# Antibody Fv substitutions against a bacterial HNH endonuclease

Target, a bacterial HNH endonuclease: MARPYIPVEVERRVRSTAKNRCGYCLSPQHLVMARLEIDHIKPVSKGGSSEEINLWLACPLCNGYKSDKTTATDPDTGETVELFNPRTQVWSEHFYWTQDGLRIVGKTPTGRATVIALHLSNDPDALEVRSYWVLAGWHPPED

Starting Fv, numbered sequentially along each chain (H: marks heavy, L: light, and target residues have no prefix): VH: DVQLQESGPSLVKPSQTLSLTCSVTGDSNPNGAWSWIRKFPGNRLEYMGFVYGERHRFYNPSLKSRISITRDTSKNQYYLDLNSVTTEDTATYYCANLFKGYWGQGTLVTVSA VL: DIVLTQSPATLSVTPGNSVSLSCRASQSVGIALHWYQQKSHESPRLLIKYAFVRHSGIPSRFSGSGSGTDFTLSINSVETEDFGMYFCQQMLGDDVTFGGGTKLEIK

The two are predicted to dock like this:
Amino acid sequence: MARPYIPVEVERRVRSTAKNRCGYCLSPQHLVMARLEIDHIKPVSKGGSSEEINLWLACPLCNGYKSDKTTATDPDTGETVELFNPRTQVWSEHFYWTQDGLRIVGKTPTGRATVIALHLSNDPDALEVRSYWVLAGWHPPED
Amino acid sequence: DVQLQESGPSLVKPSQTLSLTCSVTGDSNPNGAWSWIRKFPGNRLEYMGFVYGERHRFYNPSLKSRISITRDTSKNQYYLDLNSVTTEDTATYYCANLFKGYWGQGTLVTVSA
Amino acid sequence: DIVLTQSPATLSVTPGNSVSLSCRASQSVGIALHWYQQKSHESPRLLIKYAFVRHSGIPSRFSGSGSGTDFTLSINSVETEDFGMYFCQQMLGDDVTFGGGTKLEIK
């Protein structure tokens, strides 16, 4: 089957609007060796369009864990909730960085479910990389 | 220059509530966790907890439900309430931002009849 | 709870000599181990963050090393203003504990 086509100009705008950061872990393109990917917020397999309103930026790690998910279980309430939407929701309303700068903690049902589903705080490689960013004075990001 | 200043009573009677204020000046970016730490006679330091933003709190389990840490963003002030104090709560109390390395000068609180 | 054990409890040194202070964690904290100095009637002063990074304004005679569970603070050519208490502190995530301290005193 043909891959969804995203025009170069749309891709450029999405990257610019996202400030070249992953919508989930906030990792910036200039610190990530792999190119950040254009992510369908609602996946095509679940009826998501390739229009700009359904697109955002995600690092390969977050995009891989997200896969075709649109919901996940909040571990505190047991409820199934929608994943965080980086285009329409405010990151700091749903998450915060722990005092050491290494872990993302969910503040809301959506935040907590997204942390678990995308492994935002328990991927050992991500934690190690963030530790070096902290040492260099580049992390965590300012609000 | 960022300055942290603790204020409150220096003497509190047993069973009362110890209430302290931390006033922060000179910090243009007050994000992150703002903590309370106490130093007992004998130089033992104990982390008491933090407030992050308006509603996120963490409290040391050893203080159980006796502790409350709150903030007033408009005044850039942070508050410690410690209920039902005993003489074991006699300590020098500090407010701090551990990530940024900011500490107040500390305030000695004696719990005595 | 992560317990930090500092040794020795007291260290006597003649100014000009060098010393090493030990901090051992009951479980790995990676590099999330920090060192403070506290002189009498003063607040703690952050010396070393993340095991080995000197905080702004800290003299180069202070250095830190280690990772995981075993950490060392070194002071080369101790000066008279260095006497006082030294604490290690871990901050893994939002979990914060302090060591019992090492008193550095004049010999």
């Amino acid at each position: 089957m043909a891959r969804p086509y995203i025009p170069v100009e749309v891709e450029r705008r999405v990257r610019s609007t996202a400030k070249n950061r992953c919508g989930y872990c906030l990792s910036p393109q200039h610190l990530v060796m792999a190119r950040l990917e254009i992510d369908h917020i609602k996946p095509v397999s679940k009826g998501g369009s390739s229009e700009e309103i359904n697109l955002w930026l995600a690092c390969p790690l977050c995009n891989g864990y997200k896969s075709d998910k649109t919901t996940a279980t909040d571990p505190d309430t047991g409820e199934t909730v929608e994943l965080f939407n980086p285009r329409t929701q405010v990151w700091s309303e749903h998450f915060y960085w722990t005092q050491d700068g290494l872990r993302i903690v969910g503040k809301t049902p959506t935040g907590r479910a997204t942390v678990i589903a995308l492994h935002l705080s328990n991927d050992p490689d991500a934690l190690e990389v963030r530790s070096y960013w902290v040492l260099a004075g580049w992390h965590p990001p300012e609000d | 220059d960022v300055q942290l200043q603790e204020s409150g009573p220096s003497l509190v009677k047993p069973s009362q509530t110890l209430s302290l204020t931390c006033s922060v000046t000179g910090d243009s970016n007050p994000n992150g966790a703002w903590s309370w730490i106490r130093k007992f006679p004998g130089n033992r330091l104990e982390y008491m907890g933090f407030v992050y933003g308006e509603r996120h709190r963490f409290y040391n389990p050893s203080l159980k439900s006796r502790i409350s840490i709150t903030r007033d963003t408009s005044k850039n002030q942070y508050y410690l309430d410690l209920n039902s104090v005993t003489t074991e709560d006699t300590a020098t109390y500090y407010c701090a931002n551990l990530f940024k390395g900011y500490w107040g000068q500390g305030t000695l609180v004696t719990v005595s009849a | 709870d992560i317990v930090l054990t500092q040794s020795p409890a007291t260290l006597s040194v003649t100014p000009g000599n060098s010393v090493s202070l030990s901090c051992r964690a009951s479980q790995s904290v990676g590099i999330a181990l920090h060192w403070y100095q506290q002189k009498s009637h003063e607040s703690p002063r952050l010396l070393i963050k993340y095991a080995f990074v000197r905080h702004s304004g800290i003299p180069s005679r202070f250095s830190g090393s280690g990772s995981g569970t075993d950490f060392t603070l070194s002071i080369n050519s101790v000066e008279t203003e260095d006497f006082g208490m030294y604490f290690c502190q871990q901050m893994l995530g939002d979990d914060v504990t302090f060591g019992g301290g090492t008193k550095l005193e004049i010999k």

All structures and outcomes here are computed, not measured by experiment.

## Round 1: H:F50Y, H:F99L and L:V96N

With H:F50Y in CDR-H2, H:F99L in CDR-H3 and L:V96N in CDR-L3, the design ranks lower than the starting Fv, which remains the parent (the best design so far). Neither version settles into a reliable position on the target, so contacts cannot explain the drop.

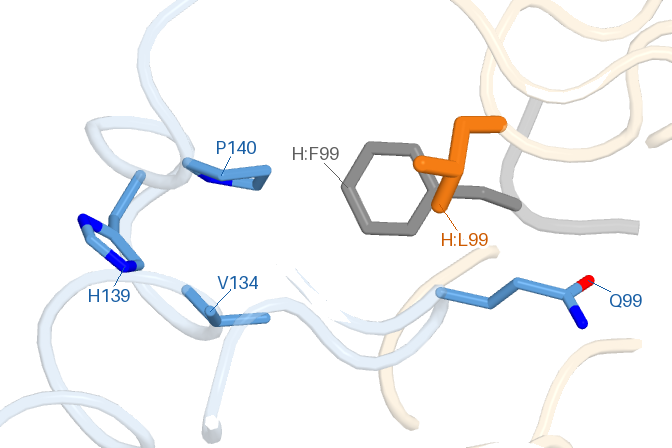
H:F99L near target Q99, V134, H139 and P140, with the old side chain gray, the new one orange and the target's residues blue. Dashes in these pictures mark polar contacts in a single prediction; only those that persist from model to model count as bonds in the text.

## Round 2: H:R57T

H:R57T in CDR-H2 is predicted to be helpful and is carried forward. The Fv now has a credible placement, yet the threonine makes no consistent contact with the target. Replacing a long, charged side chain with a small, β-branched one may influence the loop's shape, but the contacts do not say.

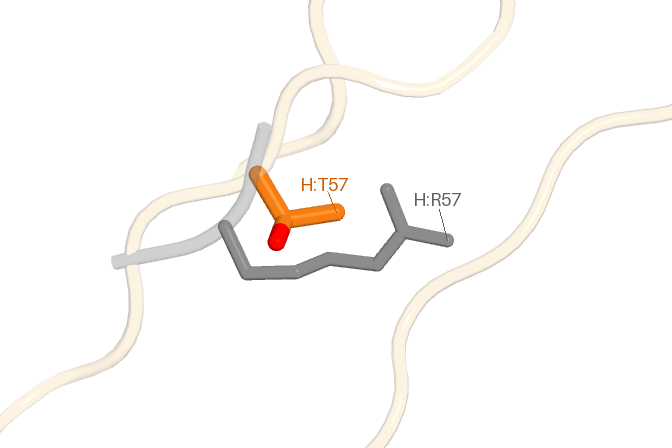
H:R57T, with no target residue near enough to draw.

## Round 3: L:I31F, L:A32F and L:D94N

Combining L:I31F and L:A32F in CDR-L1 with L:D94N in CDR-L3 makes the modelled interaction stronger, and all three stay.

L:I31 touched L135 on a target helix, and the phenylalanine reaches S131 as well. L:A32 had no lasting contact, whereas L:F32 lies against D100, L102 and S131. L:N94 keeps the aspartate's hydrogen bonds to Y96 and the Q99 backbone and still rests on T98, though it no longer packs against Y96. Elsewhere, H:F99 loses V134. The rings plausibly bury more nonpolar surface, but the credit belongs to the set.

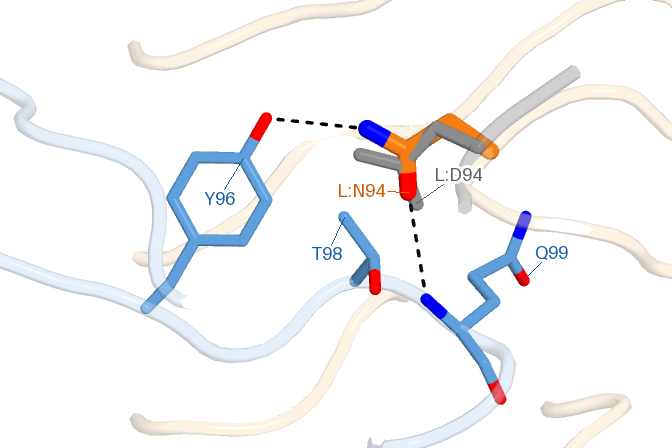
L:D94N beside target Y96, T98 and Q99.

## Round 4: H:F50L, H:Y52E, L:Y50W and L:M91F

H:F50L and H:Y52E in CDR-H2, with L:Y50W in CDR-L2 and L:M91F in CDR-L3, rank far lower, so the parent stands.

All four original residues touched the target: H:F50 at Y96 and Q99, H:Y52 at Y96, L:Y50 at V134 and L135, and L:M91 at Q99. The variant has no dependable binding position at all. Removing rings beside Y96 while enlarging light-chain side chains could spoil the fit in several ways, and no single culprit can be identified.

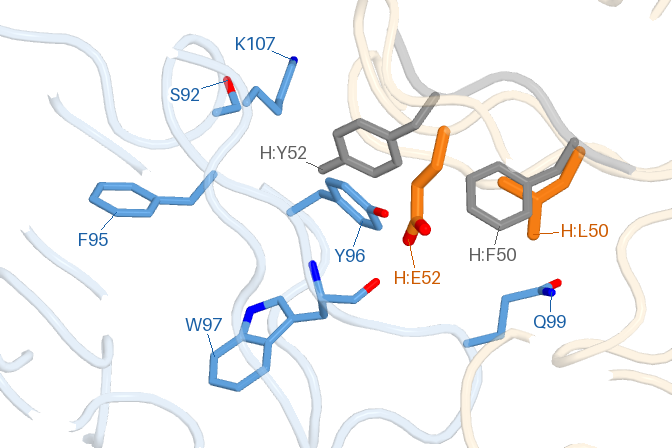
H:Y52E and H:F50L overlaid on the parent's pose, near target S92, F95, Y96, W97, Q99 and K107.

## Round 5: H:F99L and L:F31Y

The pair H:F99L and L:F31Y is expected to hurt and is dropped.

In CDR-H3, leucine touches P140 just as phenylalanine did. The visible damage is on the light chain, where L:Y31 gives up the contacts with S131 and L135, and L:F52 also comes off L135. Tyrosine's hydroxyl is costly to bury without a partner and may sit poorly against this helix, although the two substitutions are not separated here.

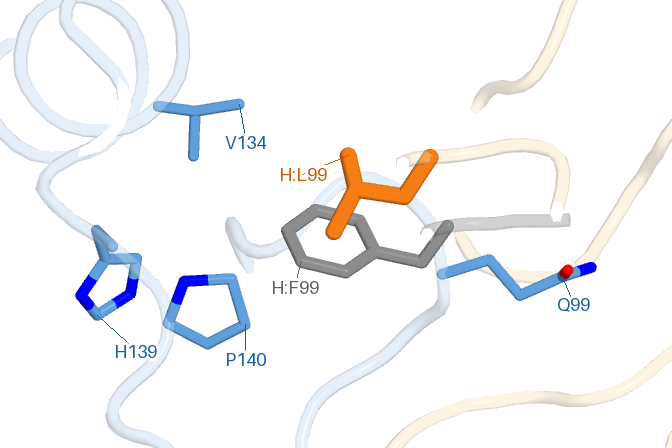
H:F99L with target Q99, V134, H139 and P140.

## Round 6: H:H56D

On its own, H:H56D in CDR-H2 is predicted to be harmless but no improvement, and the parent is unchanged.

The histidine lay against Y96 and K107. Aspartate stays against K107 and forms a salt bridge with it, but loses Y96. The new charge pair may simply offset the lost ring contact.

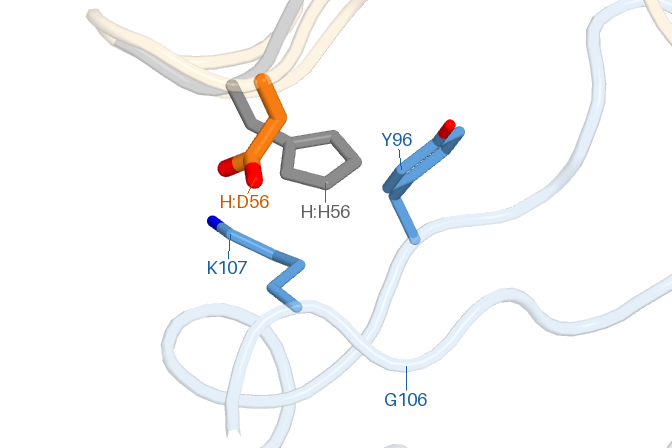
H:H56D next to target Y96, G106 and K107.

## Round 7: H:A33F, H:S35N and H:H56D

When H:A33F and H:S35N in CDR-H1 accompany H:H56D, the design comes out ahead in the prediction and becomes the parent.

H:A33 touched only Q99, while phenylalanine spreads across Y96, T98 and Q99. H:S35 merely grazed Q99, and the longer asparagine hydrogen-bonds to it. H:D56 makes its salt bridge with K107, this time keeping Y96 too. Meanwhile H:Y47 loses its hydrogen bond to Q99 and H:F50 its packing there, so CDR-H1 effectively takes over their role. Since H:H56D alone was neutral, the CDR-H1 pair is the likelier source of the gain.

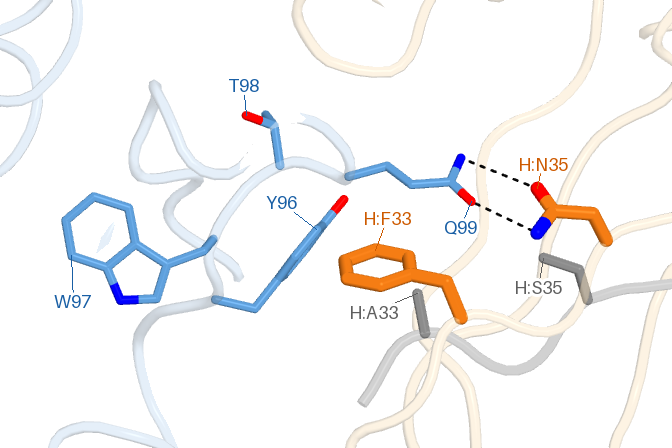
H:A33F and H:S35N facing target Y96, W97, T98 and Q99.

## Round 8: H:F99V, L:F52H and L:G93Y

H:F99V in CDR-H3, L:F52H in CDR-L2 and L:G93Y in CDR-L3 leave the ranking about the same and are not kept.

Valine sits more closely against Q99 than H:F99 did, and H:Y47 and H:F50 regain their Q99 contacts. Histidine, however, only brushes L135, which L:F52 covered. L:Y93 adds packing on T98 and R103 and retains a backbone hydrogen bond to D100, but loses the glycine's backbone-to-backbone bonds with Q99 and D100. Gains and losses appear to cancel.

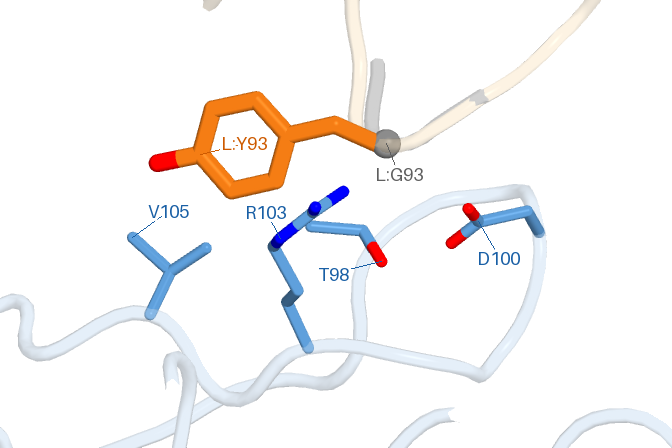
L:G93Y among target T98, D100, R103 and V105.

## Round 9: L:L92E

The single substitution L:L92E in CDR-L3 strengthens the modelled interaction and joins the parent.

Leucine did little beyond skimming D100. Glutamate forms a salt bridge with R103 on the same target loop. An idle hydrophobic side chain has become a complementary charge, which probably explains the gain and seems to outweigh any repulsion from nearby D100.

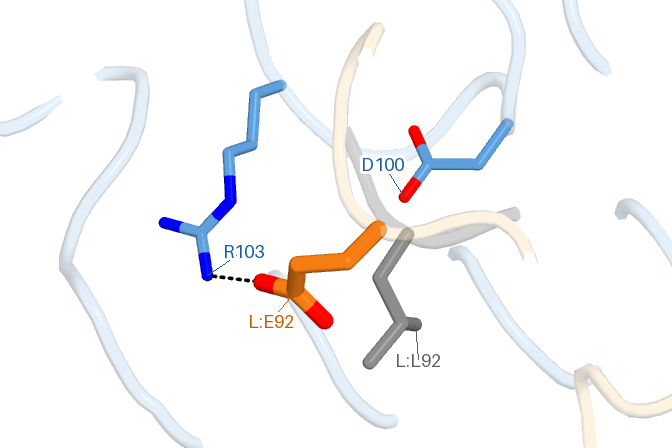
L:L92E with target D100 and R103.

## Round 10: H:E54R, H:R55G, H:F58N and H:F99Q

H:E54R, H:R55G and H:F58N in CDR-H2, together with H:F99Q in CDR-H3, are expected to help, and all four are retained.

None of the three CDR-H2 positions contacts the target consistently, before or after. H:F99 has no stable contact in this parent either, but the glutamine replacing it hydrogen-bonds to the backbone of target Q99. That bond may contribute, though indirect effects on CDR-H2 shape or charge are also possible.

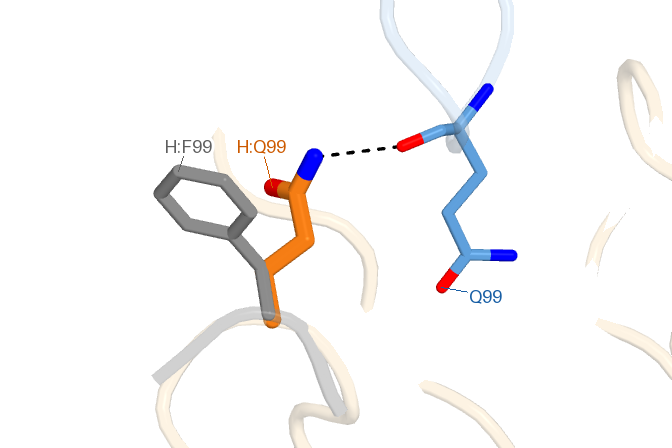
H:F99Q beside target Q99.

## Round 11: H:Y52T and L:M91T

With H:Y52T in CDR-H2 and L:M91T in CDR-L3, the design ranks higher and replaces the parent.

H:T52 gives up the tyrosine's contact with Y96, while L:T91 touches Q99 and D100 as methionine did. H:R54 now reaches S92, but H:D56 stops packing against K107, keeping the salt bridge, and H:Q99 loses its backbone hydrogen bond. These contacts do not readily explain an improvement. They do suggest that a ring at H:52 is dispensable in this setting.

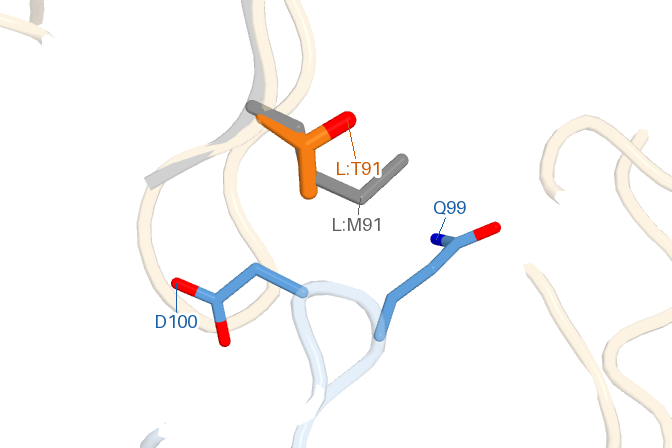
L:M91T against target Q99 and D100.

## Round 12: H:D56E

H:D56E in CDR-H2 makes essentially no difference to the prediction, so aspartate stays.

Both acids touch Y96 and form the salt bridge with K107. Glutamate's extra methylene adds packing against the lysine without apparent benefit, perhaps because a flexible lysine can meet an acid of either length.

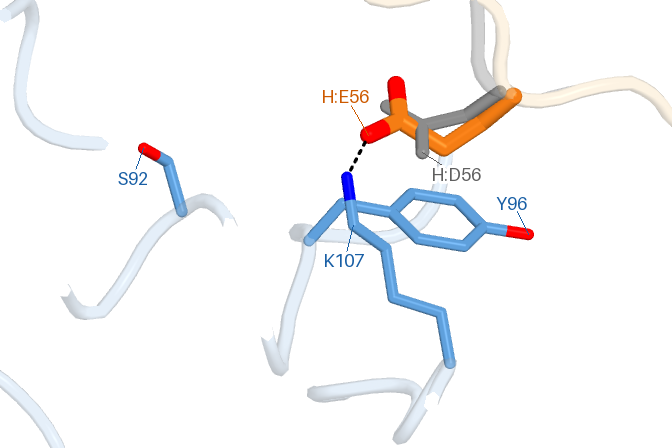
H:D56E near target S92, Y96 and K107.

## Round 13: H:F33N

After H:F33N in CDR-H1, the modelled interaction gets much weaker, and the parent keeps its phenylalanine.

The ring rested on T98 and Q99, whereas asparagine hardly reaches Q99. The loss spreads to the light chain: L:T91 leaves Q99 and D100, and L:N94 loses its hydrogen bond to Y96. New contacts from H:F50 to Q99, H:R54 to S92 (a hydrogen bond) and H:D56 to K107 do not compensate. This isolated change suggests that the ring helps seat both chains around the target loop.

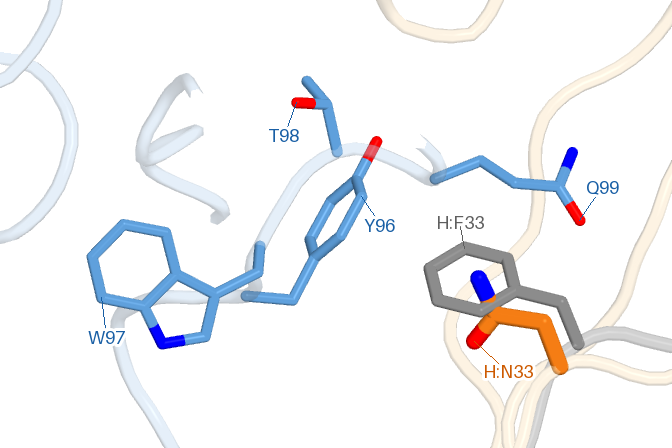
H:F33N with target Y96, W97, T98 and Q99.

## Round 14: L:F52L

L:F52L in CDR-L2 is predicted to be harmless, ranking about level with the parent, and is not adopted.

The phenylalanine touched L135, and leucine does not hold that contact. L:F31 and L:Y50 also lie against L135 in the parent, which may be why this one is expendable.

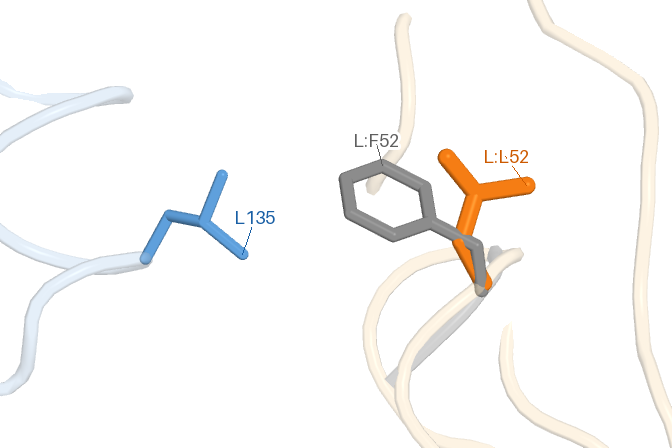
L:F52L beside target L135.

## Round 15: H:N31K, H:L98T and L:F31T

H:N31K in CDR-H1, H:L98T in CDR-H3 and L:F31T in CDR-L1 come out behind in the prediction and are discarded.

H:N31 hydrogen-bonded to the backbone of E142, which lysine only grazes despite its opposite charge. H:98 is marginal to Q99 with either side chain. L:T31 loses the ring's contacts with S131, Y132 and L135, and H:F50 gains one with Q99. Either the lost hydrogen bond or the lost packing could be responsible. As in round 5, replacing L:F31 coincides with a lower ranking, though never in isolation.

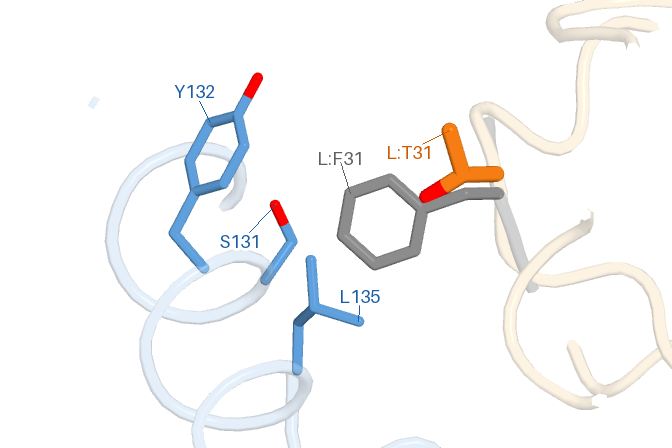
L:F31T opposite target S131, Y132 and L135.

## The final design

The best design overall comes from round 11. It ranks far higher than the starting Fv and has a confidently predicted interface.

Final sequence: VH: DVQLQESGPSLVKPSQTLSLTCSVTGDSNPNGFWNWIRKFPGNRLEYMGFVTGRGDTNYNPSLKSRISITRDTSKNQYYLDLNSVTTEDTATYYCANLQKGYWGQGTLVTVSA VL: DIVLTQSPATLSVTPGNSVSLSCRASQSVGFFLHWYQQKSHESPRLLIKYAFVRHSGIPSRFSGSGSGTDFTLSINSVETEDFGMYFCQQTEGNDVTFGGGTKLEIK

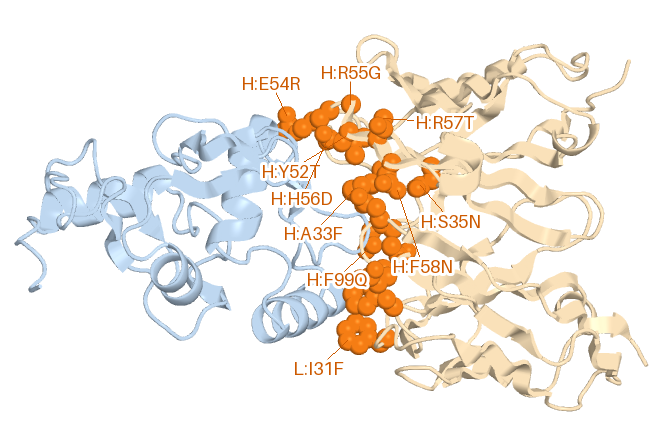
The whole final complex, with the target pale blue, the binder pale orange and side chains that differ from the start as orange spheres.

## What this target wants from a binder

The predictions favor enclosing the strand and loop from Y96 to R103 with both chains. The best-supported features are an aromatic ring at H:33, against T98 and Q99, and a glutamate at L:92 to pair with R103. Around them, asparagines at H:35 and L:94 supply hydrogen bonds, L:T91 fits against Q99 and D100, and L:G93 bonds to the loop through its backbone.

On the helix spanning S131 to L135, the models favor aromatic cover from L:F31, L:F32 and L:Y50, while L:F52 looks optional. At the margins, either acid at H:56 pairs with K107, and H:N29 and H:N31 hydrogen-bond to E142, though none of these is shown to bring a gain alone.

The clearest thing to avoid is shrinking H:F33 to a small polar residue. With less certainty, the predictions also argue against tyrosine or threonine at L:31, and against remodelling H:50, H:52, L:50 and L:91 all at once.